An aspartate on a helix of the DNA packaging protein was the landmark of this site, cradled by backbone hydrogen bonds from the CDR2 loop of a 120-residue nanobody. The binder's framework lay along the same helix and the loop beyond it, while CDR3 met the target's N-terminal stretch. None of these binders was made or assayed, so all structures and outcomes are predictions.

Target sequence: MLTLELEEVKNRLRVDHDFDDDEILGLIQASEQEIQGAVSGYGKANTFYKGNALYNLAVINQVGHHYENRSITSQFAKHNVAPSSLALIQSLRGAYALWKSEGSNIE

Starting nanobody: QWQLVESGGGLVQAGGSLRLSCTASGFTIGDYYMAWYRQTAGNEREWVAFIGIRGGTTYAKSVKGRFTISRDNAKNTVYLQMNSLKPEDTAVYYCATGNYYNLDPDNYHWGQGTPVTVSS

Co-folded model of the target and the binder:
């Protein structure tokens, strides 16, 4: 789960207006689902993701990918994972495997 | 004190429809982002649908095209219209709310949940 504020996400996307706030928040939800699905499966490892800097970066990159491409398609998760997120996902998979092997998988 | 109360869950056959309601008290839903989540046994809650303050909607891939989130600010209520239901939609459904500064679901206000069972 992303622990950043909306304004921090907007700053990283270089968005300085409020007109797309609903869309950006929706994209955050969809992007978290895509990244987690690629790493652990959605709904399986919330504690692992909380405060995780690689996860936060992967989600923000995924949001930016969808936001920049929204004129081609709607807010659907129609596109696969952004290329800039693929290396982060691989690193997260390795970190997740280690975290899981240490016996803590609560919440 | 803020409360969210879900209703409308039940048993339905595959291919059927249900409409869930989430009524808020103690605050005005029009000032907040509203979402639906669901939870199956052995899993954490998963996001289903989102509606923003200006009415923008977003859906999880697994429900897009079948579920519709909406809100009625006059009734202080958020709805989830669920069509073409599948057995994998069986879960306890929760509504939740956050604001601009509260993207972490641990800081959301949650309802108690309404169970939905879709039989084959």
């Amino acid at each position: 789960m992303l622990t950043l504020e909306l304004e921090e996400v907007k700053n990283r996307l270089r968005v300085d207006h409020d007109f797309d706030d609903d869309e950006i928040l929706g994209l955050i939800q969809a992007s978290e689902q895509e990244i987690q699905g690629a790493v652990s499966g959605y709904g399986k490892a919330n504690t692992f993701y909380k405060g995780n800097a690689l996860y936060n970066l992967a989600v923000i990159n995924q949001v930016g990918h969808h936001y920049e491409n929204r004129s081609i398609t709607s807010q659907f998760a129609k596109h696969n994972v952004a290329p800039s997120s693929l290396a982060l996902i691989q690193s997260l998979r390795g970190a997740y495997a280690l975290w899981k092997s240490e016996g803590s998988n609560i919440e | 004190q803020w409360q969210l109360v879900e209703s409308g869950g039940g048993l339905v056959q595959a291919g059927g429809s249900l409409r869930l309601s989430c009524t808020a008290s103690g605050f005005t839903i029009g000032d907040y982002y509203m979402a639906w989540y669901r939870q199956t046994a052995g899993n954490e809650r998963e996001w289903v649908a989102f509606i923003g303050i200006r009415g923008g909607t977003t859906y999880a891939k697994s429900v897009k095209g079948r579920f519709t989130i909406s809100r009625d600010n006059a009734k202080n209520t958020v709805y989830l219209q669920m069509n073409s239901l599948k057995p994998e939609d069986t879960a306890v459904y929760y509504c939740a709310t956050g604001n601009y500064y509260n993207l972490d679901p641990d800081n959301y206000h949650w309802g108690q949940g309404t169970p939905v069972t879709v039989s084959s």

Residues are numbered sequentially along each chain, not by an antibody scheme. Each variant changed the binder and was compared with the incumbent, the best design up to that point.

## Tyr101→Arg

In CDR3, Tyr101 only grazed the target's Glu5. With arginine there, the variant ranked about level with the start, which remained the incumbent. Arg101 formed a salt bridge with target Glu7, but the binder's Gly56 lost its hydrogen bond to the landmark Asp22, and the effects may have cancelled.

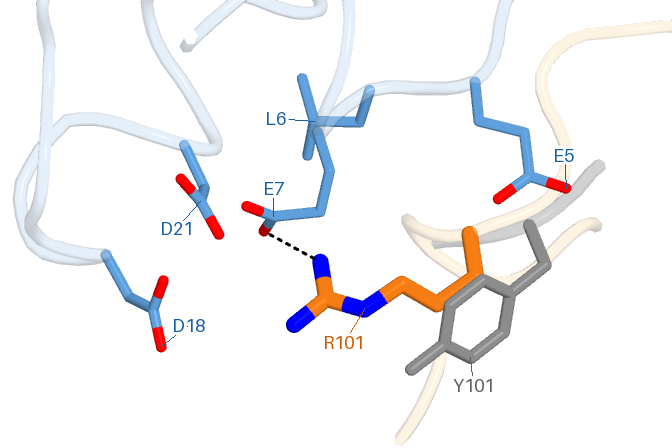
Tyr101→Arg, with the old side chain in gray, the new one in orange, and target residues including Glu5 and Glu7 in blue. Throughout, dashed lines are the polar contacts of just the one model drawn; the text counts only contacts that most of the models share.

## Asp106→Trp

Tryptophan replaced Asp106, a CDR3 residue salt-bridged to the target's Lys50. The predicted effect was negative. No reliable pose emerged, but the loss of the charge pair is a likely cause.

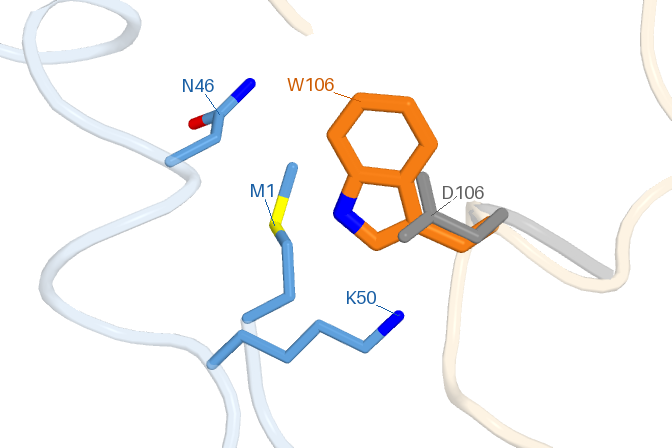
Asp106→Trp beside target Met1, Asn46 and Lys50.

## Asp104→Arg

The binder's Asp104 also paired with target Lys50, and arginine reversed its charge. This variant ranked lower. Its placement was uncertain, though a positive side chain would be expected to repel the lysine.

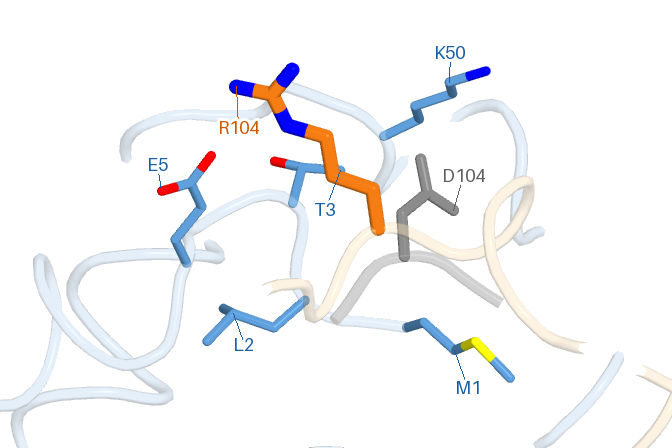
Asp104→Arg with target Leu2, Thr3, Glu5 and Lys50.

## Tyr100→Phe

Tyr100 in CDR3 rested against the target's Leu6, and phenylalanine removed only its hydroxyl. The predicted effect was strongly negative. The complex could not be modelled with confidence, but the result suggests that a polar tip mattered here.

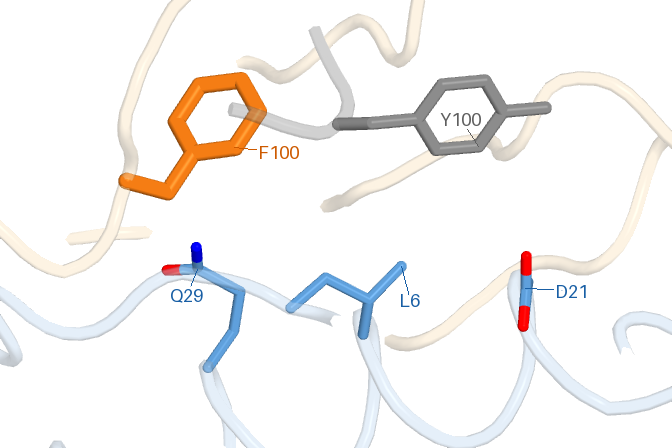
Tyr100→Phe laid onto the incumbent's pose, near target Leu6, Asp21 and Gln29.

## Gly52→Lys

Lysine was placed at Gly52, where CDR2 lightly brushed target Asp22. The variant ranked far lower and had no dependable pose. Although lysine could in principle pair with the aspartate, the loop probably lacked room for it.

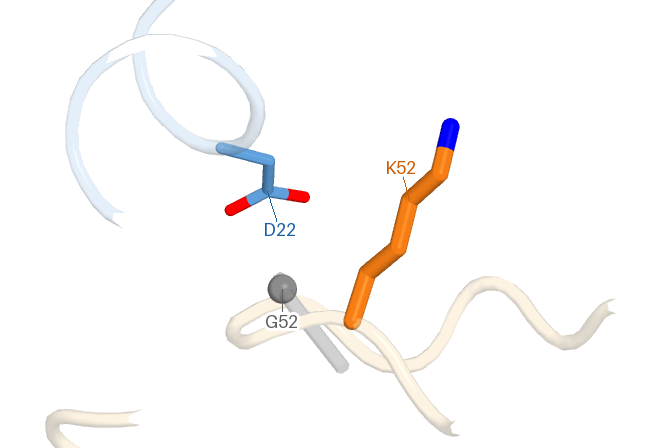
Gly52→Lys next to target Asp22.

## Asp104→Ser

This change exchanged the binder's Asp104, partner of target Lys50, for a small, neutral serine. It ranked lower, with its contacts unresolved. Since serine adds neither bulk nor positive charge, losing the acid appeared to be costly in itself.

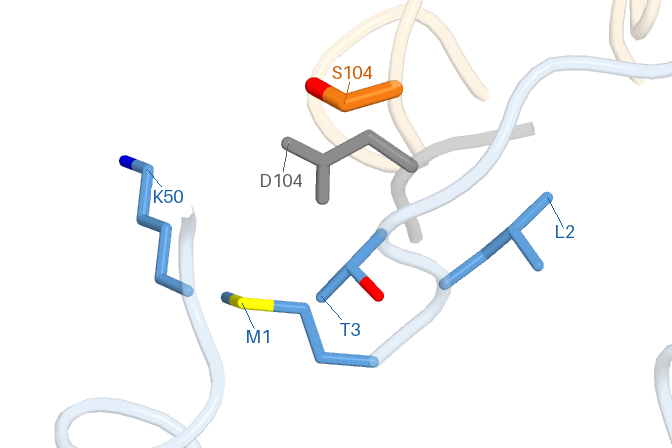
Asp104→Ser with target Met1, Leu2, Thr3 and Lys50.

## Gly56→Asn

Gly56 of CDR2, hydrogen-bonded through its backbone to target Asp22, became asparagine. A large negative effect was predicted, and the binding geometry was left in doubt. Glycine allows tight turns, and the loop may have needed that freedom to curl around the aspartate.

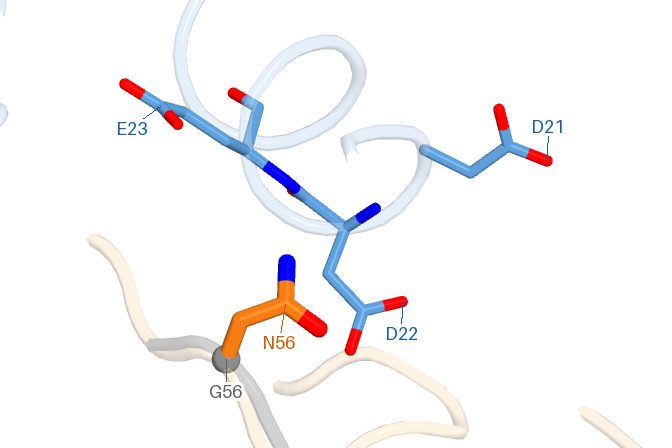
Gly56→Asn superimposed on the incumbent's pose, with target Asp21, Asp22 and Glu23.

## Arg54→Lys

Arg54, also in CDR2, gave a backbone hydrogen bond to target Asp22. Changing it to lysine made little difference to the ranking, and the incumbent stayed. Lys54 kept that bond, lay against Asp22 and bonded to the backbone of target Asp18, so either long, basic side chain seemed to serve.

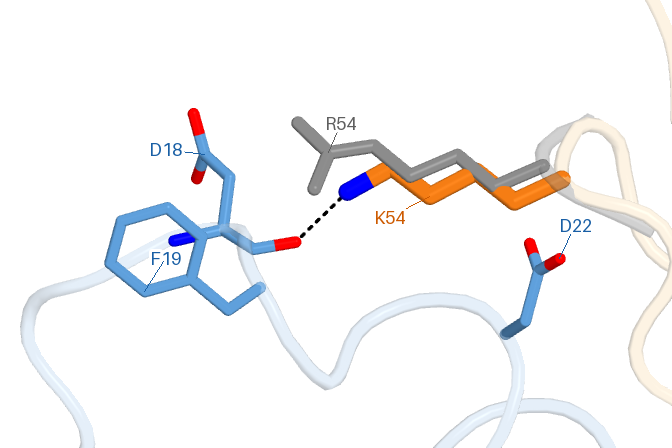
Arg54→Lys beside target Asp18, Phe19 and Asp22.

## Ile53→Arg

Arginine took the place of the neighbouring Ile53, another backbone partner of target Asp22. The predicted effect was neutral, and the change was not kept. The bond survived, and the binder's Phe50 gained contact with Asp22. Position 53 apparently contributed mainly through its backbone.

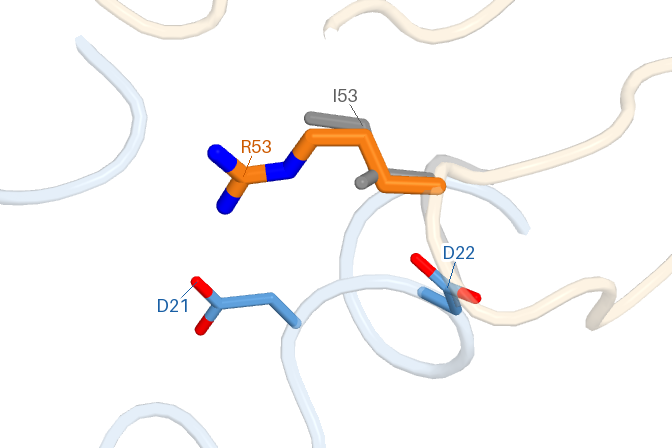
Ile53→Arg near target Asp21 and Asp22.

## Phe50→Met

Phe50 in CDR2 covered Leu25 and Gly26 on the target helix. With methionine instead, the design ranked far lower and could not be placed reliably. A helical glycine leaves a flat patch, which a ring probably covers better than a flexible chain does.

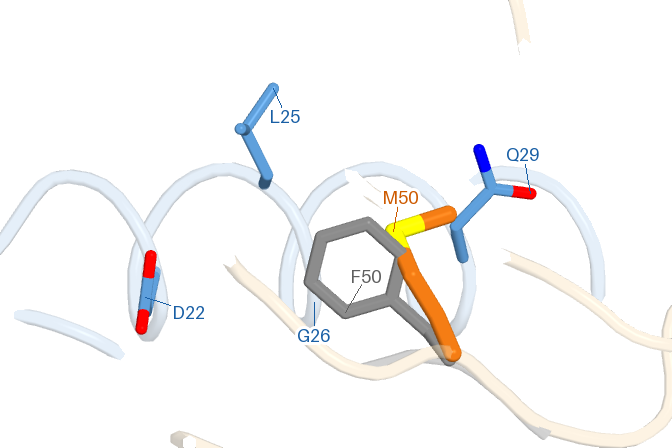
Phe50→Met laid onto the incumbent's pose, with target Asp22, Leu25, Gly26 and Gln29.

## Asp104→Trp

Bulky tryptophan was tried in place of the binder's Asp104 and its salt bridge to target Lys50. The predicted effect was negative. There was no trustworthy structure to inspect, but as with arginine and serine, the negative charge was gone.

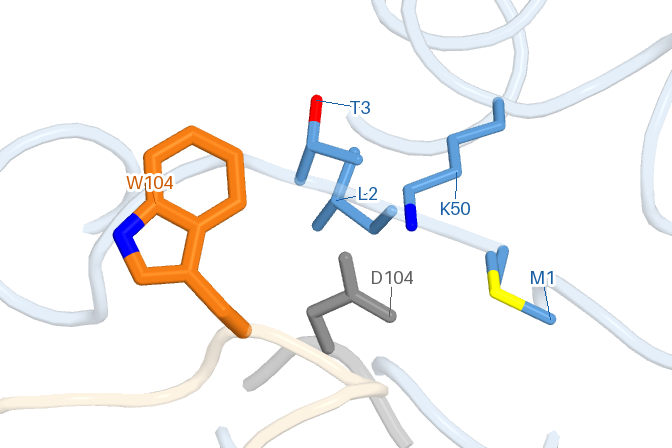
Asp104→Trp overlaid on the incumbent's pose, near target Leu2, Thr3 and Lys50.

## Tyr33→Met

In CDR1, Tyr33 leaned on the target's Leu25. Methionine at this position ranked far below the incumbent. The pose was unsettled, but hydrophobic character alone seemed unable to replace the tyrosine.

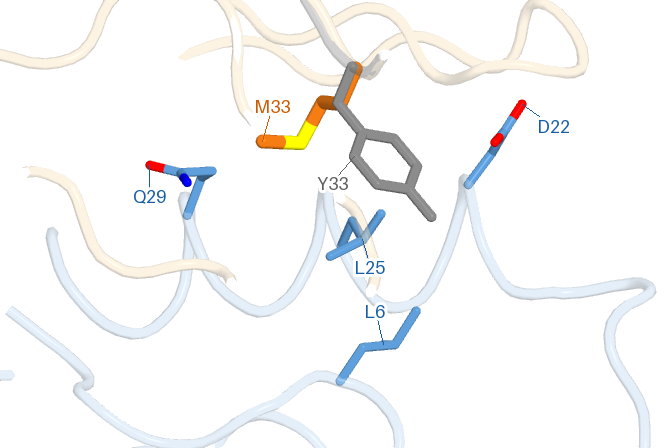
Tyr33→Met set on the incumbent's pose, with target Leu6, Asp22, Leu25 and Gln29.

## Arg54→Tyr

The binder's Arg54, whose backbone bonded to target Asp22, was changed to tyrosine. The predicted effect was large and negative, with no clear pose. Given that lysine was tolerated, this acidic part of the target may favor a flexible, positive side chain over a neutral ring.

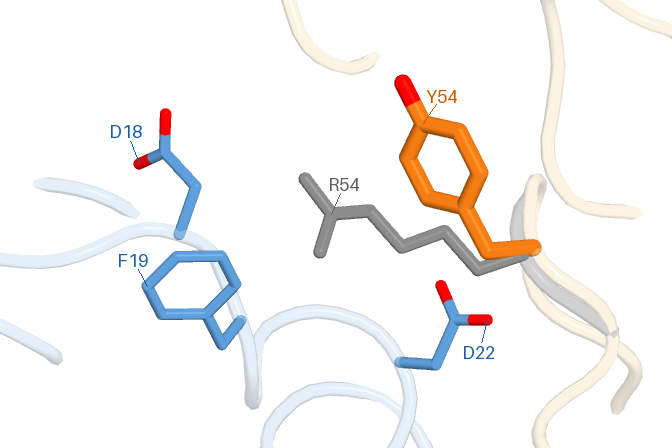
Arg54→Tyr laid onto the incumbent's pose, beside target Asp18, Phe19 and Asp22.

## Phe50→Leu

Leucine replaced the binder's Phe50 over target Leu25 and Gly26. This variant ranked far lower. Its contacts could not be established, but together with methionine it pointed to a need for a broad aromatic face.

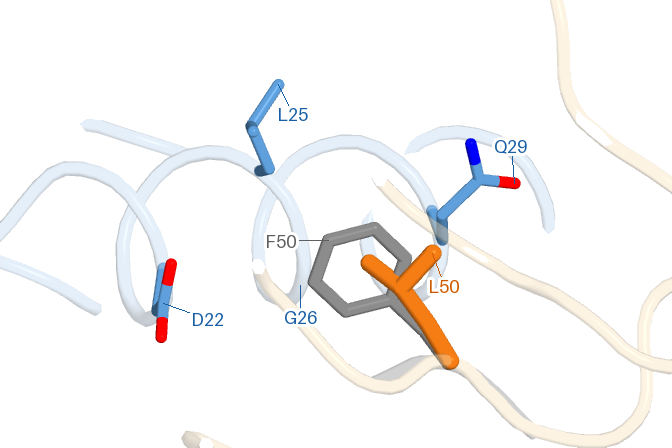
Phe50→Leu superimposed on the incumbent's pose, near target Leu25 and Gly26.

## Tyr100→Lys

The binder's Tyr100, which lay against target Leu6, was changed to lysine. The variant ranked higher and became the incumbent. Lys100 still touched Leu6 and added a backbone-to-backbone hydrogen bond with it, while the binder's Arg54 gained a bond to the backbone of target Phe19. Lysine and tyrosine both combine a nonpolar body with a polar tip, which may explain why both outranked phenylalanine. The more flexible lysine may also have let the backbones meet.

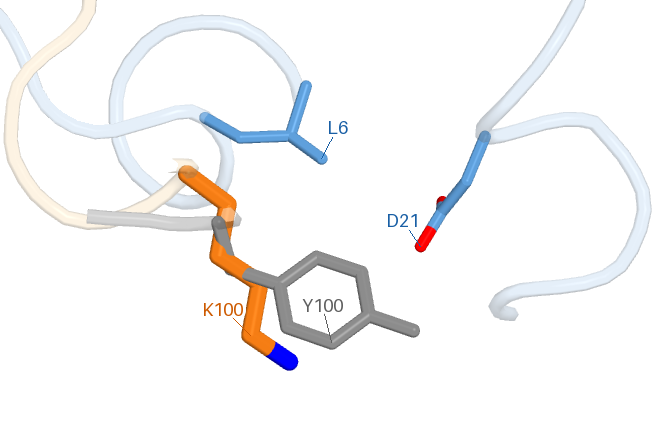
Tyr100→Lys with target Leu6 and Asp21.

## Tyr33→Lys

With Lys100 carried forward, lysine was also put at the binder's Tyr33, which contacted target Leu25. The predicted effect was strongly negative, and no firm pose resulted. As with methionine, the missing ring was a plausible cause, perhaps compounded by a charge beside the leucine.

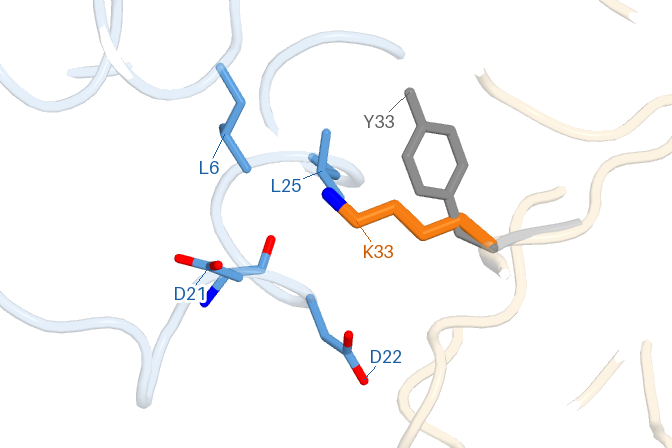
Tyr33→Lys overlaid on the incumbent's pose, with target Leu6, Asp21, Asp22 and Leu25.

## Gly98→Ile

Gly98 in CDR3 had no consistent contact with the target. Changing it to isoleucine gave a design that ranked far higher and took over as incumbent. Ile98 only skimmed target Leu25 and Gln29, and the binder's Phe50 gained contact with Asp22. Meanwhile, binder Asn43 lost its hydrogen bond to target Lys44, and binder Arg54 lost one to the backbone of target Asp18.

These contacts do not explain so large a gain. Isoleucine may have filled a gap or stiffened the base of CDR3.

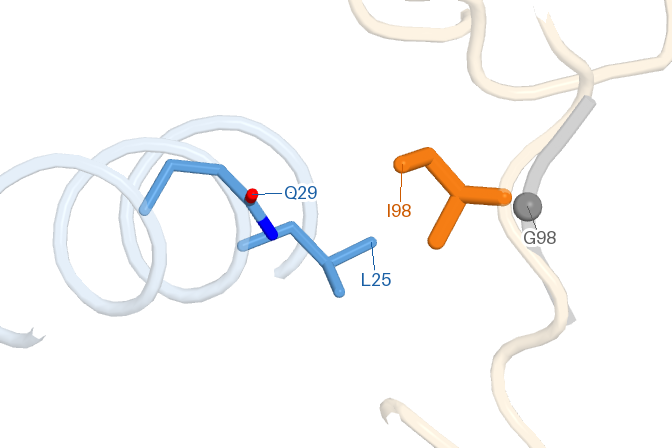
Gly98→Ile beside target Leu25 and Gln29.

## Asp104→Trp with Ile98 and Lys100

Tryptophan was tried again at the binder's Asp104, which in this incumbent paired backbones with target Leu2, touched Thr3 and formed a salt bridge with Lys50. The variant ranked lower. Trp104 kept the backbone bond and spread across target Met1, Thr3, Asn46 and Lys50, but the salt bridge disappeared, as did the one from binder Asp106. The added packing apparently could not repay the lost charge pairing.

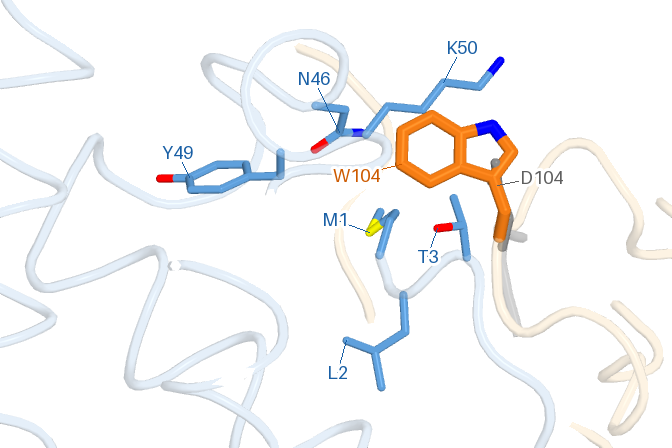
Asp104→Trp among target Met1, Leu2, Thr3, Asn46, Tyr49 and Lys50.

## Ile53→Tyr

Ile53 in CDR2, still backbone-bonded to target Asp22, became tyrosine. The predicted effect was negative. Tyr53 lost the bond and made only glancing contact with Asp22, although binder Asp104 gained packing against target Lys50. Since arginine had fitted here, the rigid ring, more than size alone, probably disturbed the loop.

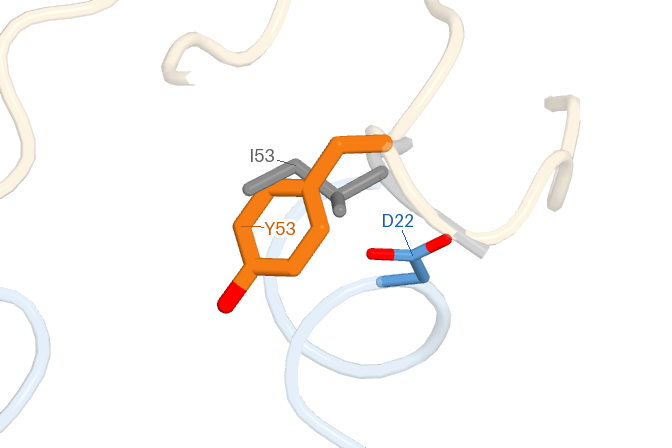
Ile53→Tyr next to target Asp22.

## What the predictions favored

The best design carried Tyr100→Lys and Gly98→Ile. It ranked far higher than the start, and its interface was predicted with moderate confidence.

Final nanobody: QWQLVESGGGLVQAGGSLRLSCTASGFTIGDYYMAWYRQTAGNEREWVAFIGIRGGTTYAKSVKGRFTISRDNAKNTVYLQMNSLKPEDTAVYYCATINKYNLDPDNYHWGQGTPVTVSS

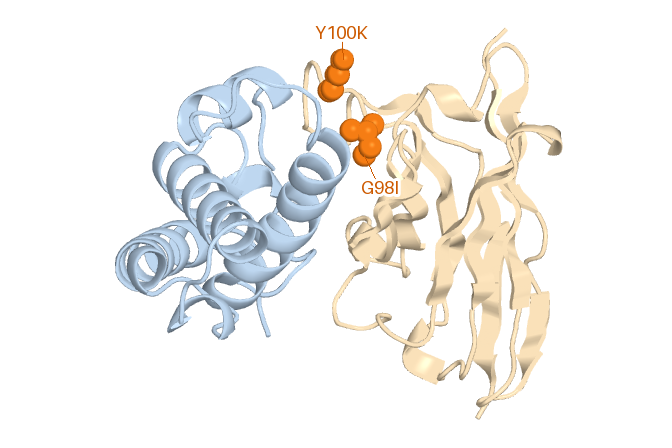
The final complex, with the target in pale blue, the binder in pale orange, and the changed side chains Ile98 and Lys100 as orange spheres.

Around target Asp22, the predictions favored an intact cradle of backbone bonds from binder residues 53 to 56. That meant glycine at 52 and 56, isoleucine or arginine at 53, and arginine or lysine at 54. Over target Leu25 and Gly26, they favored the binder's aromatic Tyr33 and Phe50. Framework residues Tyr37, Glu44, Glu46 and Trp47 also contacted the target but were never varied.

In CDR3, the preference was for hydrophobic isoleucine over glycine at 98, and for flexible, polar-tipped lysine at 100. The binder's Lys100, Leu103 and Asp104 paired backbones with the target's N-terminal stretch, while the acids at 104 and 106 held target Lys50. The changes to avoid, by these predictions, were removing those acids, replacing the rings at 33 or 50, enlarging the glycines at 52 or 56, and placing tyrosine at 53 or 54 or phenylalanine at 100.